Student: The target is a bacterial replication protein: MLYKLMRESDKDNGQSIPIVQGTPDDFKKWLGAPKNYAYKDLKKSVLIRSIEEINMKIDDMDLELFQAKRGRQVVQVEIHNNFARRSSTKDL
The starting nanobody is: EVQLVESGGGLVQAGGSLRLFCAASGFPSRVYSDAWLRQAPGKRREWVALIFSNGLTIYADSVKDRFTISRDNAKNTVSLQMNSLKPEDTAIYFCARSYNKYTMLWGQGTQVTVSS

Predicted starting complex, target first:
């Protein structure tokens, strides 16, 4: 699920980073979790595990999760694909 | 036309300070996140600092308490204050801004060189 979401955000241009950004509720919706599912459980059981698996197994992805908290509550989340392709050497 | 233009890079002695600036133009959204990234020769590009659309900030552990990201929405600028610079901070620094929920664009970069 996360792999497909990150791959669909990928753009083939030399000055972009594929990202997915949203609230915890956005991520629950996109990943098919129930509305009342706790985000911290989604992060632990789905997001972190999927990121680790993708980074280990997929050679053209390098995912990193960022989150903003207000107090102890996560209020925004961004996942970046740091492998986003730069222009080839011939384009320079 | 969408543009990000970095400035303020240069050569500085270890322990010194620099302030980088980024001028953004042509972005369609009024709600955006901004970041600074850097890339040293032979290394992967790494994030340095991120400011979320709601104004909250996060930093890479290697720069925490030394670097500060700021955004001026009225002037459409983002800045990076870099203090206590180390030779390991030598890199090309890129400003980035989200274009939409799925894409962040970055500029051409500005070189920062920290001599020992």
């Amino acid at each position: 699920m996360l792999y497909k979401l990150m791959r669909e955000s990928d753009k083939d241009n030399g000055q972009s980073i594929p990202i997915v950004q949203g609230t915890p509720d956005d991520f629950k919706k996109w990943l098919g979790a129930p509305k009342n599912y706790a985000y911290k459980d989604l992060k632990k059981s789905v997001l972190i595990r999927s990121i680790e698996e993708i980074n280990m197994k997929i050679d053209d992805m390098d995912l990193e999760l960022f989150q903003a908290k207000r107090g102890r509550q996560v209020v925004q989340v961004e996942i970046h694909n740091n492998f986003a392709r730069r222009s080839s050497t011939k384009d320079l | 036309e969408v543009q990000l233009v970095e400035s303020g890079g240069g050569l500085v002695q270890a322990g010194g300070s620099l302030r980088l600036f980024c001028a953004a133009s042509g972005f369609p959204s009024r709600v955006y996140s901004d970041a600074w990234l850097r890339q040293a020769p032979g290394k992967r590009r790494e994030w340095v600092a991120l400011i979320f659309s709601n104004g909250l900030t996060i930093y890479a552990d290697s720069v925490k308490d030394r670097f500060t990201i700021s955004r001026d929405n009225a002037k459409n600028t983002v800045s990076l204050q870099m203090n206590s610079l180390k030779p390991e901070d030598t890199a090309i620094y890129f400003c980035a801004r989200s274009y939409n929920k799925y894409t962040m664009l970055w500029g051409q970069g500005t070189q920062v060189t920290v001599s020992s």
Where is the site?

Tutor: Mainly on the target's strands, around Ser16 to Gln21 and Asp62 to His80. All structures and binding outcomes here are computed, not measured. Numbering runs sequentially along each chain, without an antibody scheme. Swapped residues are the binder's, and their contact partners are the target's.

Student: Ser53 in CDR2 hydrogen-bonds to Gln76, and Ser98 in CDR3 grazes Ile19 and Gln21. What about Ser53→Arg with Ser98→Thr?

Tutor: This mutant is predicted to weaken binding. No reliable pose emerges, so contacts cannot explain why.

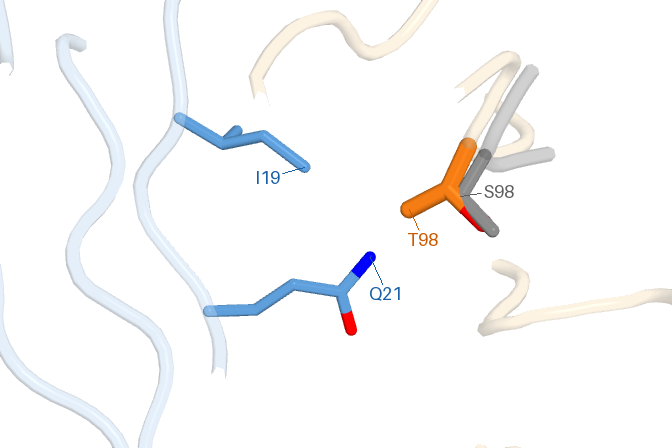
Ser98→Thr near target Ile19 and Gln21, with the old side chain gray, the new orange and target residues blue. These views use one predicted model apiece and draw its polar contacts as dashes; the description keeps to bonds found in a majority of the models.

Student: Ser33 in CDR1 hydrogen-bonds to Glu78, Phe52 covers Phe66 to Ala68, Gln76 and Glu78, and Leu56 touches Ala68 and Lys69. Ser33→Glu, Phe52→Met and Leu56→Tyr?

Tutor: They are expected to reduce affinity. Placement is uncertain, but Glu33 might repel the similarly charged Glu78.

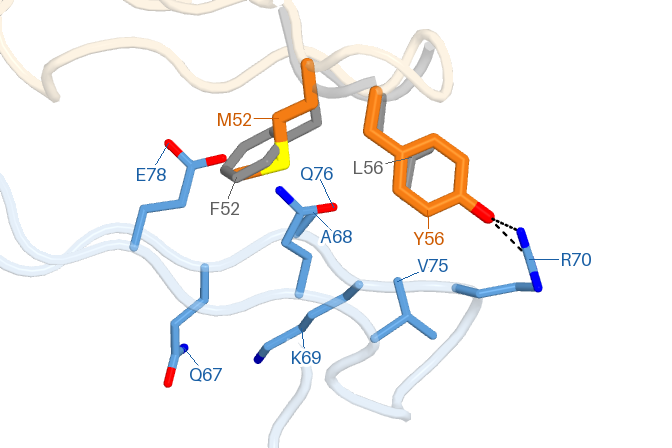
Phe52→Met and Leu56→Tyr near target Ala68 and Lys69.

Student: Leu50→Ser, Phe52→Tyr and Tyr102→Ala? Leu50 rests on Phe66, while Tyr102 touches Ser9 and pairs backbones with Ile19.

Tutor: These are predicted to destabilize the complex. Without a trustworthy pose, lost hydrophobic packing is only a guess.

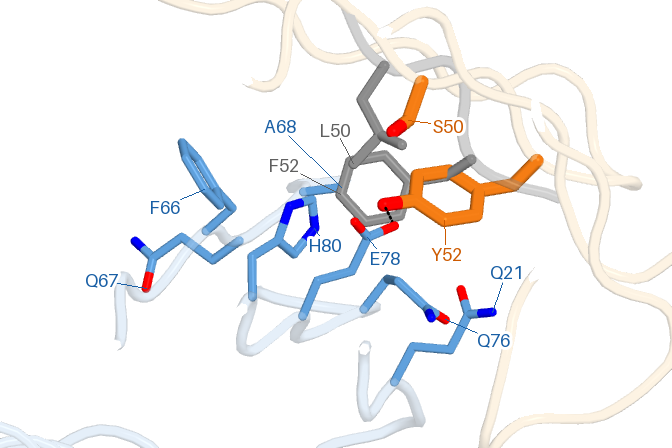
Phe52→Tyr and Leu50→Ser near target Phe66 and Glu78.

Student: Phe52→Val and Ser53→His, both at Gln76, plus Thr103→Phe, where threonine skims Ile17 and Ile19?

Tutor: Weaker binding is predicted, with unresolved geometry. Valine may be too small to cover phenylalanine's patch.

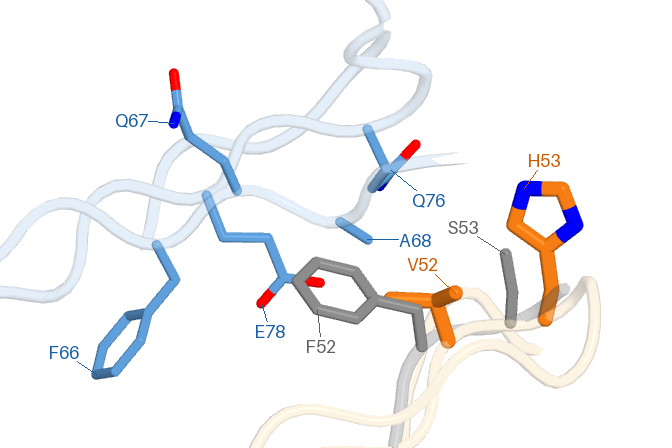
Phe52→Val and Ser53→His near target Phe66 and Gln76.

Student: How about Leu50→His and Asn54→Met, which replace contacts with Phe66 and Gln76?

Tutor: Expected affinity is about the same, so neither is kept. His50 still meets Phe66, and Met54 touches Ala68 and Gln76, perhaps offsetting hydrogen bonds lost by binder Trp47 and Ser53.

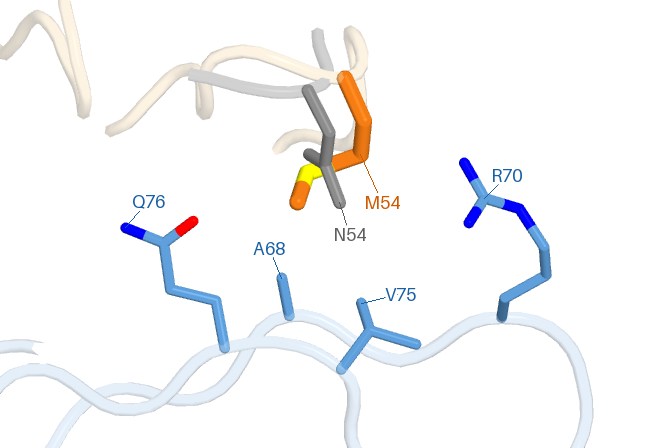
Asn54→Met near target Ala68 and Gln76.

Student: Met104 pairs backbones with Ile17 and nestles against Ile17, Ile19 and His80. What if Met104→Thr joins Phe52→Gln and Asn54→Trp, both at Gln76?

Tutor: That is predicted to weaken binding greatly. No dependable pose results; making two broad hydrophobic contacts polar may be responsible.

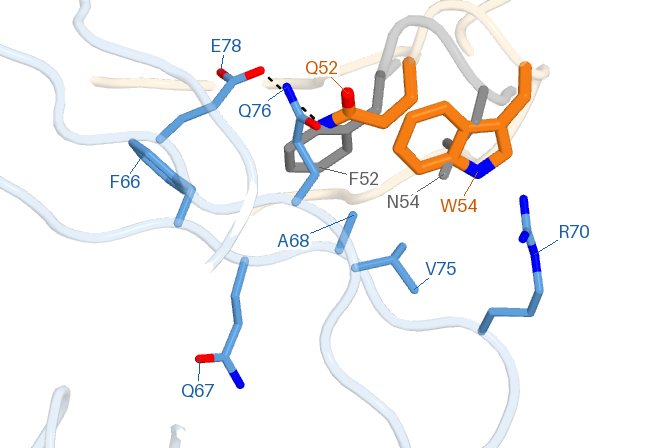
Phe52→Gln and Asn54→Trp near target Phe66 and Gln76.

Student: And Ser53→Trp and Asn54→Met at Gln76, with Tyr102→His at Ser9?

Tutor: Predicted stability hardly moves, and the starting design remains the parent sequence. Trp53 and Met54 lie against Gln76, and His102 keeps the Ile19 pairing. New hydrogen bonds, including one from His102's backbone to Ser9, may balance losses elsewhere.

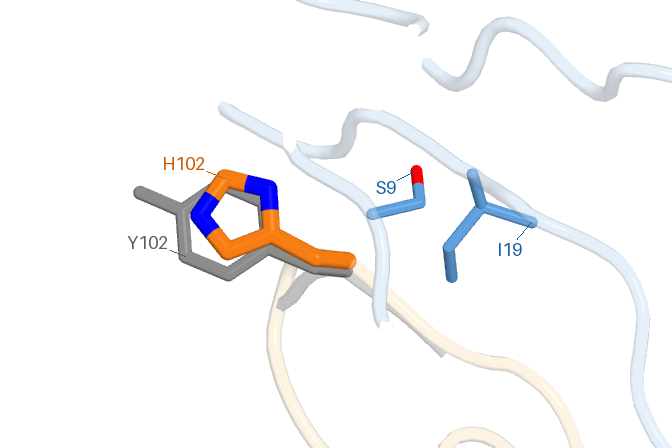
Tyr102→His near target Ser9 and Ile19.

Student: Ile58 leans on Phe66. What of Ile58→Gln, with Ser98→Asn and Met104→Ile beside Ile19?

Tutor: The trio is expected to reduce affinity. Its arrangement is unclear, though polar glutamine may suit Phe66 poorly, and branched isoleucine may not fit where flexible methionine does.

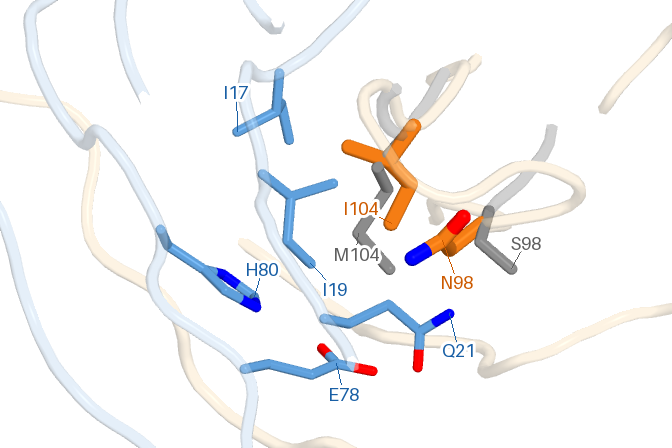
Met104→Ile and Ser98→Asn near target Ile17, Ile19 and His80.

Student: Ser33→Lys, Ser53→Ala and Leu105→Asn? The serines bond to Glu78 and Gln76, and Leu105 touches Ser16.

Tutor: They are predicted to destabilize the complex. No convincing pose appears, but removing both hydroxyls plausibly costs their hydrogen bonds.

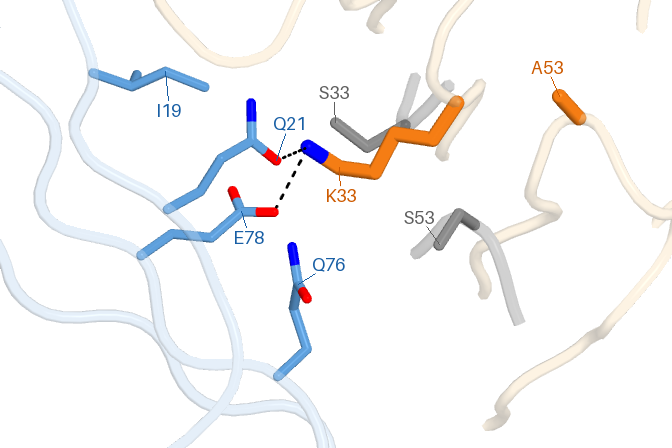
Ser33→Lys and Ser53→Ala near target Glu78 and Gln76.

Student: What about Ser33→Thr and Ser53→Tyr at those same contacts, plus Thr103→Asp at the fringe of Ile17?

Tutor: Binding is predicted to weaken. Keeping hydroxyls apparently isn't enough here, and with no settled pose the cause stays open.

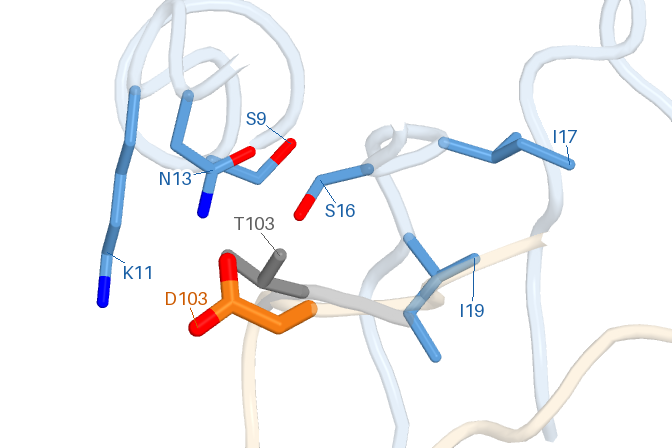
Thr103→Asp near target Ser16, Ile17 and Ile19.

Student: Leu56→Ser, at Ala68 and Lys69, with Tyr102→Phe, at Ser9 and Ile19?

Tutor: This pair is predicted to strengthen binding, and the mutant becomes the parent sequence. Phe102 keeps tyrosine's contacts and adds Val20, while Ser56 only brushes its neighbors. Binder Lys101 gains a salt bridge to Asp26, though Ser53 loses its Gln76 bond. The less polar ring may settle better against Val20, but neither swap is tested alone.

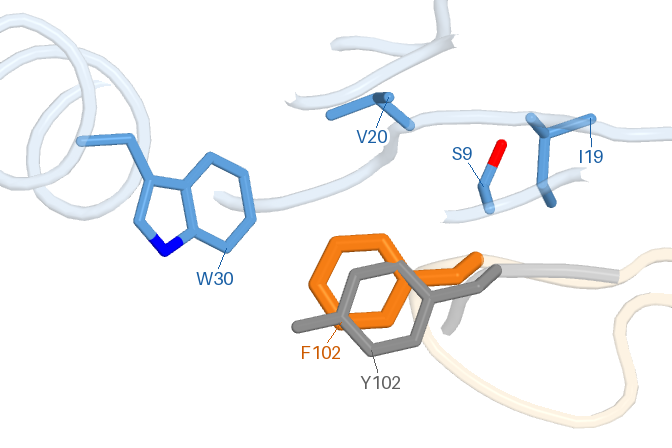
Tyr102→Phe near target Ser9, Ile19 and Val20.

Student: Lys101 also pairs backbones with Gln21 and touches Trp30. What of Lys101→Arg, with Phe102→Asp at Ile19 and Val20, and Leu105→Pro at Ser16?

Tutor: Expected affinity is roughly unchanged, so the parent sequence stays. The binder shifts: Arg101 meets Leu5 and Trp30, Asp102 has no lasting partner, and Pro105 makes only glancing contact. New packing by binder Ala96 and Ser98 may compensate for lost backbone pairing.

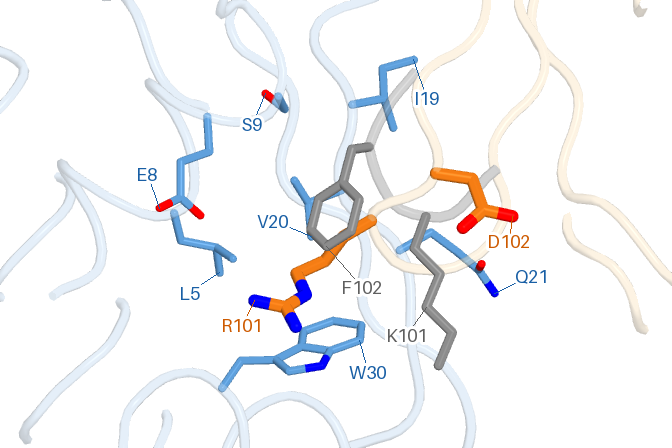
Lys101→Arg and Phe102→Asp near target Leu5, Gln21 and Trp30.

Student: Tyr32 now rests on Gln21. How about Tyr32→Glu, with Thr103→Ser and Leu105→Pro beside Ser16?

Tutor: Together they are predicted to stabilize the complex, and all carry forward. Glu32 still meets Gln21, while Ser103 and Pro105 touch the target only lightly. Binder Ser98 gains a hydrogen bond to Glu78 and Phe102 reaches Glu8, although the Asp26 bridge goes. CDR3 may simply be seated better.

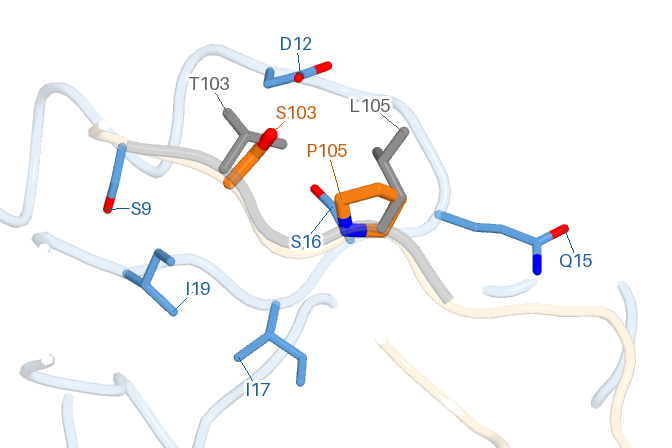
Thr103→Ser and Leu105→Pro near target Gln15, Ser16 and Ile17.

Student: Glu32→Pro at Gln21, with the reversal Pro105→Leu beside Gln15 and Ser16?

Tutor: That is expected to reduce affinity. Pro32 touches Gln21 and Gln76, Leu105 regains Ser16, and the Asp26 bridge returns. However, binder Ser98 loses Glu78, Ser56 loses Ala68 and Phe102 loses Glu8, which may matter more.

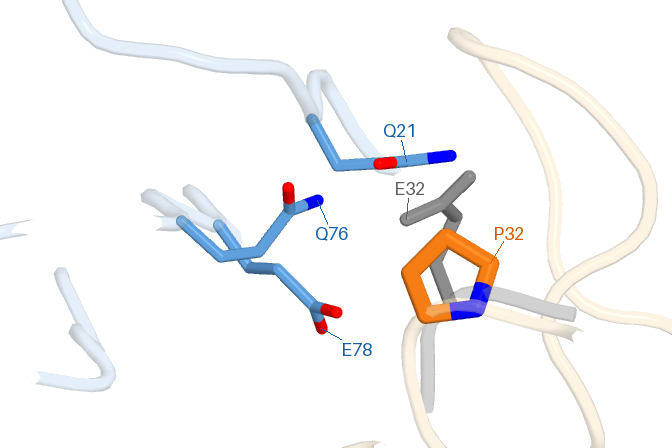
Glu32→Pro near target Gln21 and Gln76.

Student: Ala96 scarcely reaches Ile17. What about Ala96→Leu, with Ser33→Met at Glu78 and Leu50→Val near Phe66?

Tutor: These are predicted to destabilize the complex severely. The pose is unreliable, but methionine cannot replace serine's bond to Glu78, and the added bulk might crowd the interface.

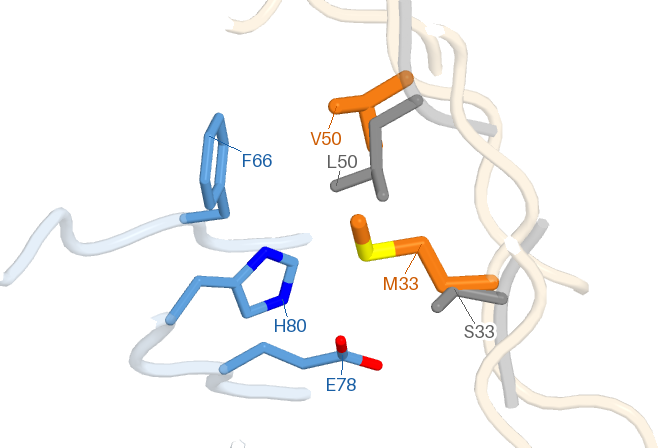
Leu50→Val and Ser33→Met near target Phe66 and Glu78.

Student: Ser56 now touches Ala68 and bonds to Lys69's backbone. Ser56→Met, with Ser98→Arg at Glu78 and Lys101→Arg at Gln21 and Trp30?

Tutor: The mutant is expected to reduce affinity sharply. Yet Arg98 forms a salt bridge with Glu78, Met56 lies against Ala68 and Lys69, and Arg101 keeps lysine's partners. The cost may lie in the lost Lys69 bond, binder Phe52 leaving Gln76, and binder Arg45 approaching the like-charged target Arg86.

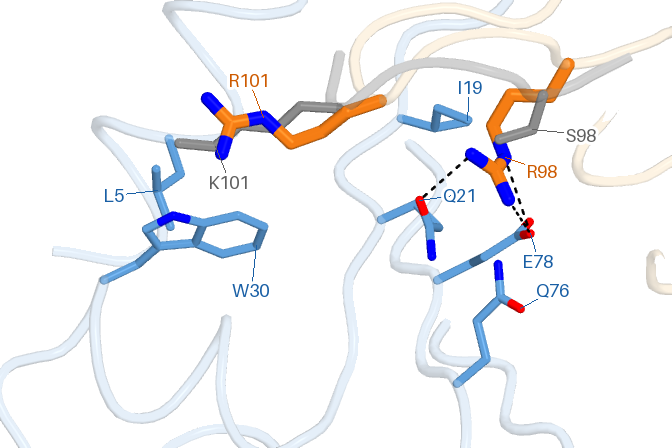
Lys101→Arg and Ser98→Arg near target Gln21, Trp30 and Glu78.

Student: Ser53 currently lacks a steady partner. What of Ser53→Asn, with Ser56→Gln at Ala68 and Lys69, and Lys101→Arg at Gln21 and Trp30?

Tutor: They are predicted to strengthen binding and enter the parent sequence. Asn53 stays free, Gln56 keeps the Lys69 backbone bond, and Arg101 adds a hydrogen bond to Ser9. These polar contacts may outweigh Phe102 losing Glu8 and Val20. Since the previous mutant shares Arg101, its trouble probably involves Met56 or Arg98.

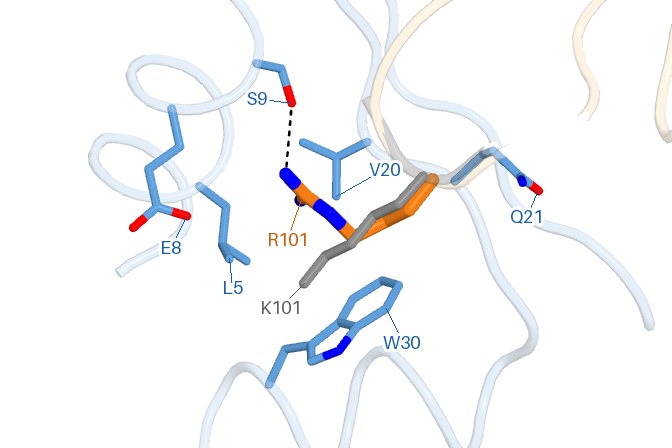
Lys101→Arg near target Ser9, Gln21 and Trp30.

Student: Tyr99→Leu and Phe102→Asp? Tyr99 has no regular contact, while Phe102 holds Ser9 and Ile19.

Tutor: Predicted binding is much the same, so neither is adopted. Leu99 remains unengaged. Asp102 retains both contacts and adds a salt bridge to Lys11, suggesting the ring is dispensable here.

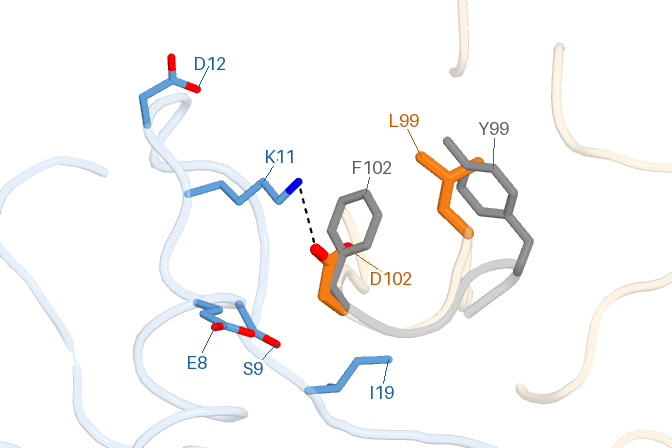
Phe102→Asp and Tyr99→Leu, with target Ser9, Lys11 and Ile19.

Student: Which design comes out best?

Tutor: The one carrying Tyr32→Glu, Ser53→Asn, Leu56→Gln, Lys101→Arg, Tyr102→Phe, Thr103→Ser and Leu105→Pro: EVQLVESGGGLVQAGGSLRLFCAASGFPSRVESDAWLRQAPGKRREWVALIFNNGQTIYADSVKDRFTISRDNAKNTVSLQMNSLKPEDTAIYFCARSYNRFSMPWGQGTQVTVSS
It is predicted to bind far better than the start, with moderate confidence in the modeled interface.

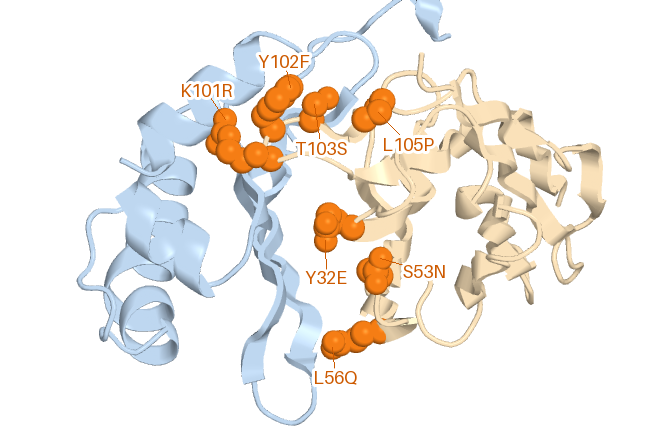
The final complex, target pale blue and binder pale orange, with changed side chains as orange spheres.

Student: So what does this target want from a binder?

Tutor: The predictions favor backbone pairing along the target's strand: binder Arg101, Phe102, Met104 and Trp106 with Gln21, Ile19, Ile17 and Gln15, respectively. They favor hydrophobic cover too, with binder Trp47, Phe52 and Ile58 around Phe66, and Met104 against Ile17, Ile19 and His80. Around that core, they favor serines at 33 and 98 for Glu78, a hydrogen-bonding side chain at 56 for Lys69's backbone, and a long basic one at 101 beside Trp30. Binder position 102 tolerates variety.

They argue against replacing binder Ser33, Phe52 or Met104, or enlarging Ser98, even for a salt bridge. Every such mutant is predicted to weaken binding, though each carries other swaps, so individual blame remains an inference.